User: The target is the host attachment protein from Sphingomonadales.

Target sequence: MKIAYGTILLVTDGSKTLMMRNEGDALYPELSVVAHREIDNPPNREQLADAPGVSFSSMGGARNSYQQTDIHRLQEDRFAMEAAEALAKAIDGNEADIIVVAPPATLHVLRDHYTSAIRKRLIAEVDKDLVKTPTAEILRLLTDWPHRS

Starting nanobody, numbered sequentially like the target: QVQLQESGGGLVQAGGSLRLSCAASGHTSSLFVMGWFRQAPGKEREFVGAIKLQFDITSYADSVKDRFTISRDNAKNTVYLEMNNLKPEDTAVYYCAASHFGPSGGRLDEEDAYWGQGTQVTVSS

Modelled complex:
Amino acid sequence: MKIAYGTILLVTDGSKTLMMRNEGDALYPELSVVAHREIDNPPNREQLADAPGVSFSSMGGARNSYQQTDIHRLQEDRFAMEAAEALAKAIDGNEADIIVVAPPATLHVLRDHYTSAIRKRLIAEVDKDLVKTPTAEILRLLTDWPHRS
Amino acid sequence: QVQLQESGGGLVQAGGSLRLSCAASGHTSSLFVMGWFRQAPGKEREFVGAIKLQFDITSYADSVKDRFTISRDNAKNTVYLEMNNLKPEDTAVYYCAASHFGPSGGRLDEEDAYWGQGTQVTVSS
Repeated sequence: MKIAYGTILLVTDGSKTLMMRNEGDALYPELSVVAHREIDNPPNREQLADAPGVSFSSMGGARNSYQQTDIHRLQEDRFAMEAAEALAKAIDGNEADIIVVAPPATLHVLRDHYTSAIRKRLIAEVDKDLVKTPTAEILRLLTDWPHRS
Repeated sequence: QVQLQESGGGLVQAGGSLRLSCAASGHTSSLFVMGWFRQAPGKEREFVGAIKLQFDITSYADSVKDRFTISRDNAKNTVYLEMNNLKPEDTAVYYCAASHFGPSGGRLDEEDAYWGQGTQVTVSS
């Protein structure tokens, strides 16, 4: 796809967000990071919920494991909601196109929190987790989008 | 690859209504936008309308605004064009188009689109 000057990219997954802008044009795109955020929400909370040394039959251990799983999911959902809010602020006062790159579960949460301005300016959703991908590789993938058959 | 199949074309009297369907098959999960174009004999193909599939956000050419409505099936990769108050100038071959991305201006980029075979709509006076 062609990426116009000033296009805002939101690249996120449930624990890390990169917000980028095309500072070049559609012929010579140049992505720069304009904001980033991450939280510590590792899967080892689920492992800690299964930790030995407590009597689950006497303490409601299934409830404790269940509660820690809920906290992890709630933190991911909150993180995605906050990413959509940051995107809404980033496009305030301009007419930038928007591209969102996130895994399917994260896209589902983001869509529930998009403003009408985001929905109107959104030109693509890329259902990939690219938060650890180098900026040049992200740009190449977007330029070659859609995926090869 | 994405394949598009239009149906529902035909002959209708001026002032009448017609509903076109477009079914998408193949790699449809990443489609972002679907829409309709039309081409009358001896004329360039023109944009009719489009829908952003995830948000049901529609856009229309001025010539059909308030007469045509685009909708979709929630569970299917099928888009509809409901045409009301048809006029003889609406006579054309109607093409379904789809893309994995769409410009913010609400038009579908013809260079990067998949195309159906087209369906004839004829409006008699």

All structures and outcomes here are computed predictions, not measurements.

How does the nanobody mutant F32Y+K52F+S104L fare?

Advisor: It comes out far behind in the prediction. In the baseline, the binder's F32 in CDR1 rests against target L122, I123 and A124, and its K52 in CDR2 hydrogen-bonds to the backbone of target R119, K120 and L122. Its S104 in CDR3 hydrogen-bonds to target D97 and touches R121. The mutant has no reliable placement, and this comparison cannot single out a cause.

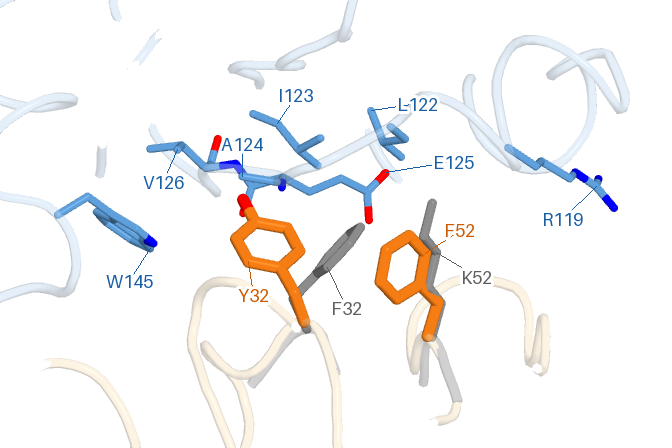
F32Y and K52F overlaid on the baseline pose near target R119 and L122 to A124, with old side chains gray, new ones orange and target residues blue. Only one of the repeated predictions is pictured each time, with dashes for its possible hydrogen bonds; the text follows the consensus of the predictions, so the two can differ.

User: What about S30N+K52Y+I57L?

Advisor: The prediction puts it far behind the baseline, with no dependable binding mode. Binder S30 in CDR1 has no lasting contact to lose, while binder I57 in CDR2 leans on target R119. Replacing K52 again removes an amine suited to backbone carbonyls, which makes it a suspect, though the other mutations could contribute.

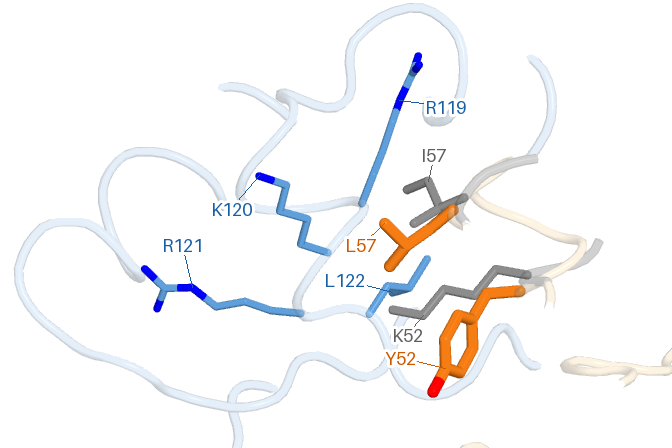
K52Y and I57L superimposed on the baseline pose, beside target R119 to L122.

User: And F32Y alone?

Advisor: This mutant falls far behind as well. One added hydroxyl leaves the model unable to settle on a pose, suggesting that the hydrophobic stretch at target L122 to A124 lacks room or a partner for it. That could suffice to explain the first mutant's result.

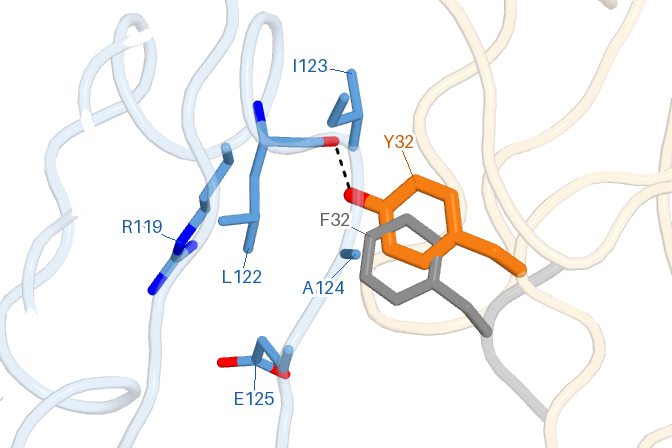
F32Y beside target L122, I123 and A124.

User: What does F55N do?

Advisor: It lands far behind in the prediction. The binder's F55 ring in CDR2 sits against target R111, Y114, R119 and L122, where an aromatic face suits both arginines and hydrophobic neighbors. Small, polar asparagine probably cannot fill that space, and no convincing complex emerges.

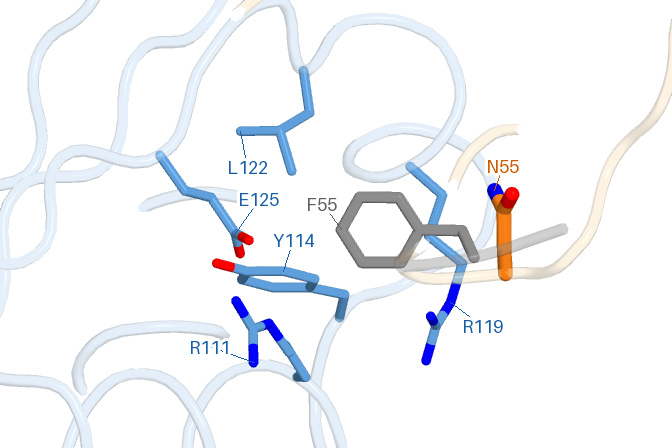
F55N among target R111, Y114, R119 and L122.

User: How about F32M+K52E+Q54D?

Advisor: The combination comes out far behind, its position on the target uncertain. It removes the ring beside target L122 to A124, reverses the charge facing the target backbone, and shortens the CDR2 side chain that touches target R111. Glutamate cannot donate lysine's hydrogen bonds, but the separate effects are unresolved.

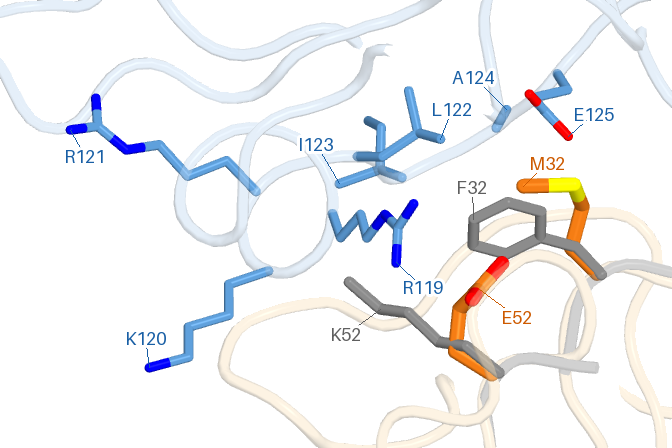
F32M and K52E laid onto the baseline pose, near target R119 to A124.

User: What happens with F101L?

Advisor: In the prediction it trails far behind. The binder's F101 in CDR3 lies against target M1, and with leucine the complex is no longer well defined. Since both side chains are hydrophobic, the ring's size or flatness seems to matter.

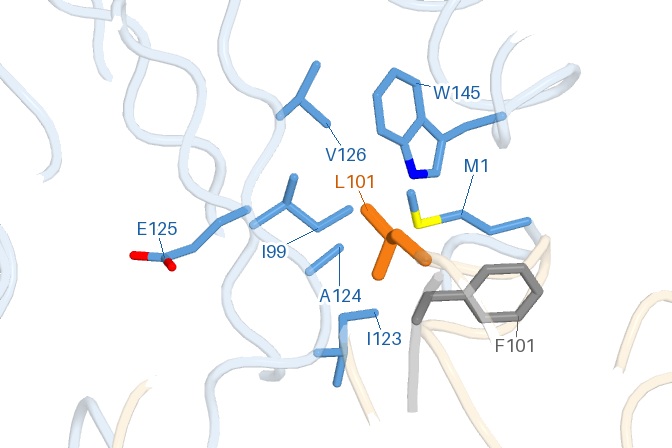
F101L overlaid on the baseline pose, with target M1, I123 and W145.

User: And H100M?

Advisor: It comes out about level, so the baseline stays. Methionine at this CDR3 position rests against target P146 just as histidine does, suggesting that the contact needs no particular histidine chemistry.

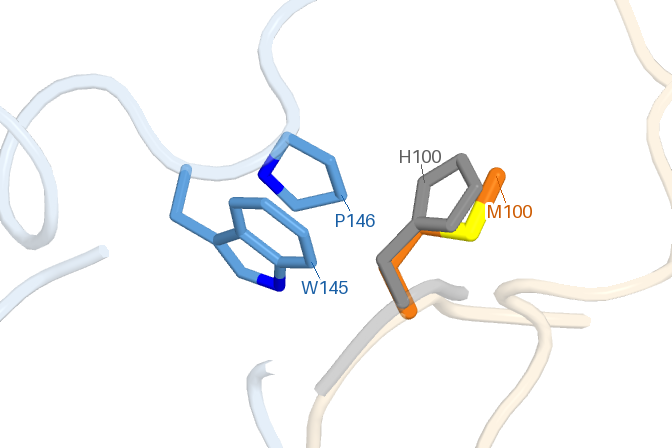
H100M next to target W145 and P146.

User: How does F55L do?

Advisor: The mutant is predicted to finish far behind. Leucine keeps the hydrophobic character of binder F55, yet gives no trustworthy pose. The site formed by target R111, Y114, R119 and L122 apparently asks for a broad ring as well.

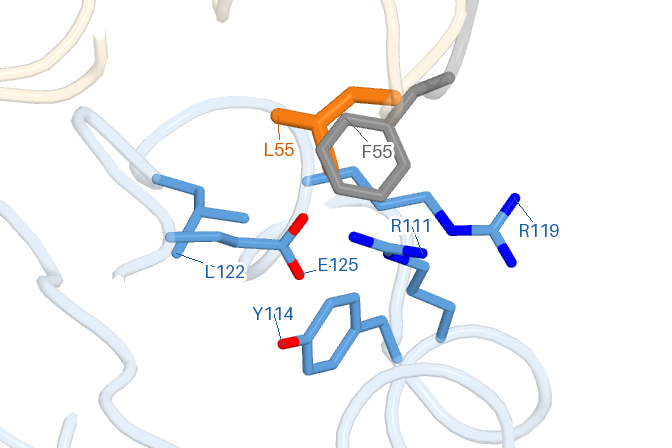
F55L superimposed on the baseline pose, among target R111, Y114, R119 and L122.

User: What about S104D?

Advisor: The prediction is roughly unchanged, and the mutation is not kept. The serine's hydrogen bond to target D97 and its contact with R121 disappear, and aspartate only grazes target K120 and I123. The serine's interactions therefore look dispensable.

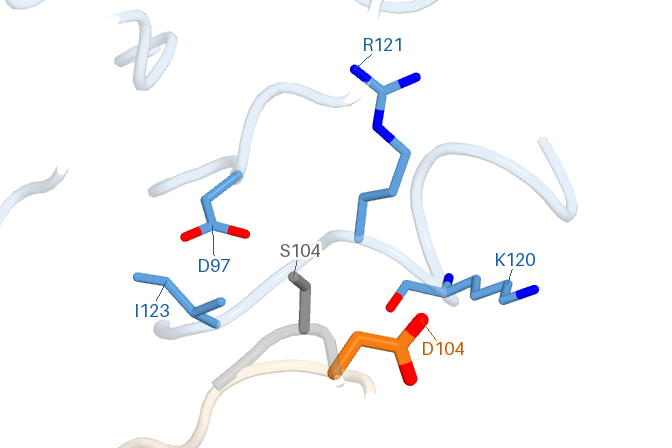
S104D with target D97, K120, R121 and I123.

User: And Q54E?

Advisor: It comes out behind in the prediction. Binder Q54 lies against target R111, so a salt bridge might be expected from glutamate, but it merely brushes the arginine. The weakened contact may be the cost, and a nearby opposite charge evidently guarantees no pairing.

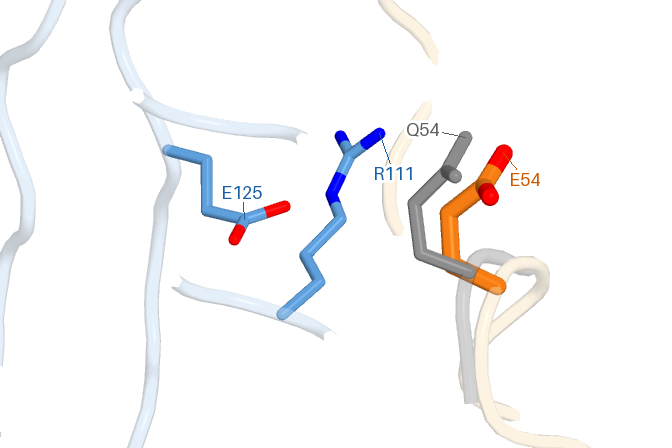
Q54E near target R111 and E125.

User: What does F55Y do?

Advisor: This one ends up about even with the baseline. Tyrosine preserves the contacts with target R111, Y114, R119 and L122, and also touches and hydrogen-bonds to target E125. Binder F32 now reaches E125 too. The result supports a need for a ring, but the additions bring no clear predicted gain, so F55 stays.

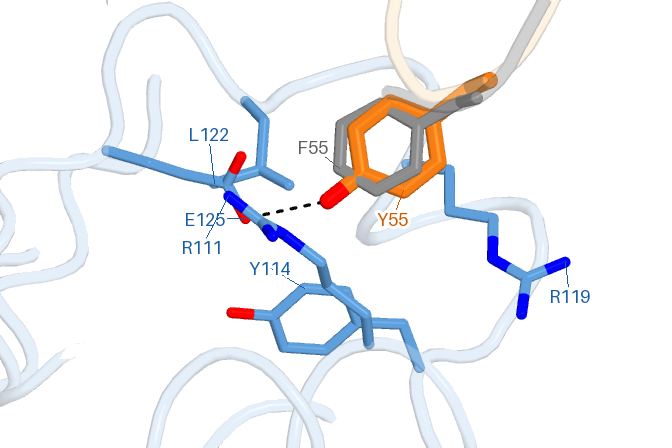
F55Y with target R111, Y114, R119, L122 and E125.

User: How does F55E fare?

Advisor: It drops far behind in the prediction and finds no well-supported pose. Although target R111 and R119 flank the binder's original ring, a negative charge apparently cannot replace its broad contact with them and with Y114 and L122.

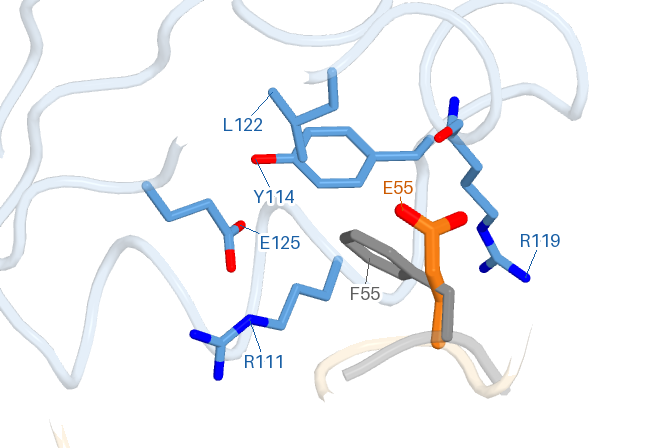
F55E laid onto the baseline pose, near target R111, Y114, R119 and L122.

User: What about I57P?

Advisor: The two are close to tied in the prediction, so I57 is retained. Proline touches target R119 as isoleucine does. A compact nonpolar side chain seems enough at this CDR2 position.

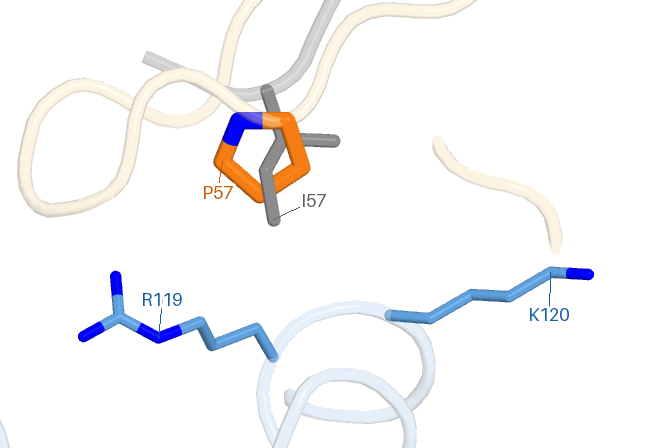
I57P beside target R119 and K120.

User: And P103L?

Advisor: It comes out far ahead in the prediction and becomes the baseline. Both proline and leucine at this CDR3 position only skim target I123, so the contacts do not explain the gain. Removing proline's constraint might let the loop sit better where binder G102 forms a backbone hydrogen bond with I123.

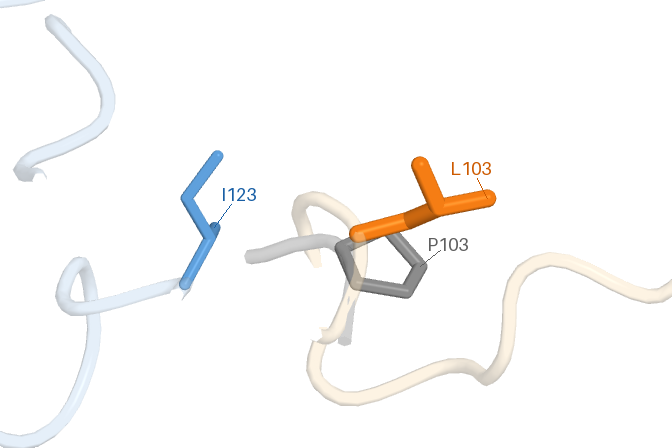
P103L near target I123.

User: What happens with G102V on that baseline?

Advisor: The mutant moves ahead in the prediction and is carried forward with P103L. Valine keeps the backbone hydrogen bond to target I123 and adds side-chain contact with it, which glycine cannot offer. That hydrophobic fit plausibly outweighs the loss of a salt bridge the baseline makes between binder E111 and target K2.

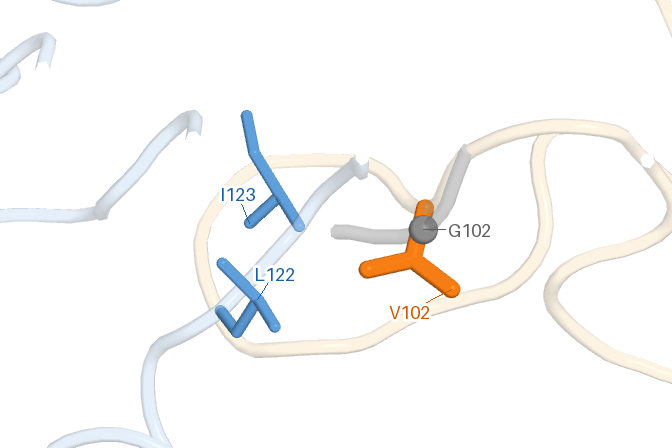
G102V beside target L122 and I123.

User: How about V33A+Q54R+F101Y?

Advisor: Together they come out ahead in the prediction, and all are kept. Binder position 33 in CDR1 has no persistent target contact before or after. Binder R54 still lies against target R111 despite their like charges, and binder Y101 keeps a ring against target M1. Elsewhere in CDR3, binder D109 gains a salt bridge to target K2 and binder E111 regains its own. These may help, but no individual mutation can take the credit.

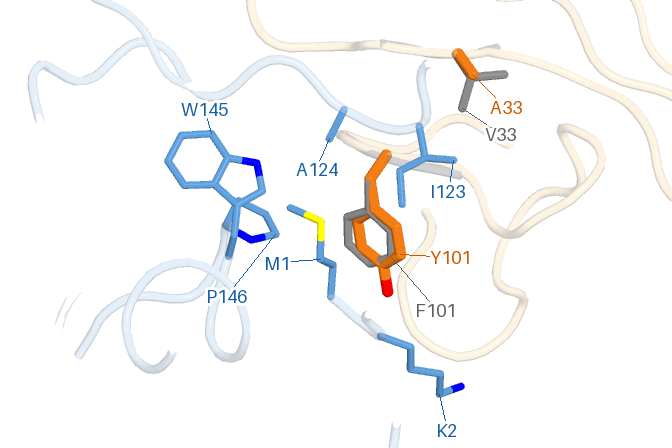
F101Y and V33A, with target M1, K2, I123 and W145.

User: Which design is best overall?

Advisor: The one carrying V33A+Q54R+F101Y+G102V+P103L comes out far ahead of the start, with a confidently predicted interface.

Its sequence: QVQLQESGGGLVQAGGSLRLSCAASGHTSSLFAMGWFRQAPGKEREFVGAIKLRFDITSYADSVKDRFTISRDNAKNTVYLEMNNLKPEDTAVYYCAASHYVLSGGRLDEEDAYWGQGTQVTVSS

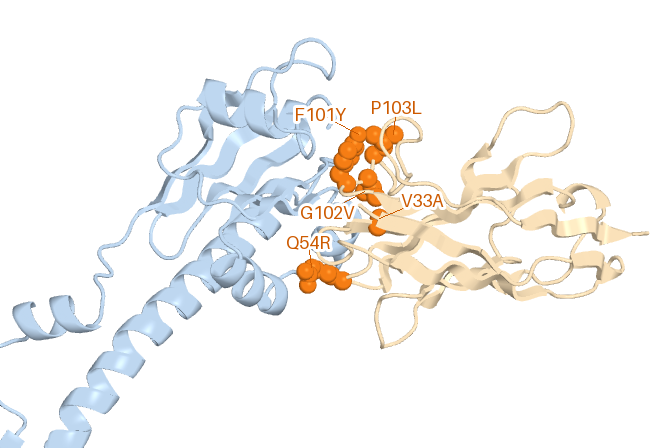
The whole final complex, with the target pale blue, the binder pale orange and side chains that differ from the start as orange spheres.

User: What does this target want from a binder?

Advisor: The predictions favor aromatic rings at key binder positions: phenylalanine at 32 against target L122 to A124, phenylalanine or tyrosine at 55 among target R111, Y114, R119 and L122, and a ring at 101 against target M1. They also favor keeping binder K52 on the target backbone, although it is only ever replaced alongside other mutations.

In CDR3, the preferred arrangement is valine at 102, combining a backbone hydrogen bond and hydrophobic contact with target I123, followed by leucine in place of proline. In the best model, binder D109 and E111 pair with target K2, and binder D112 hydrogen-bonds to target H147. Binder positions 57, 100 and 104 tolerate some change, and glutamine or arginine at 54 can rest against target R111.

The predictions argue against tyrosine at binder position 32, non-aromatic side chains at 55, leucine at 101, and acids placed at 54 or 55 simply because target arginines are close.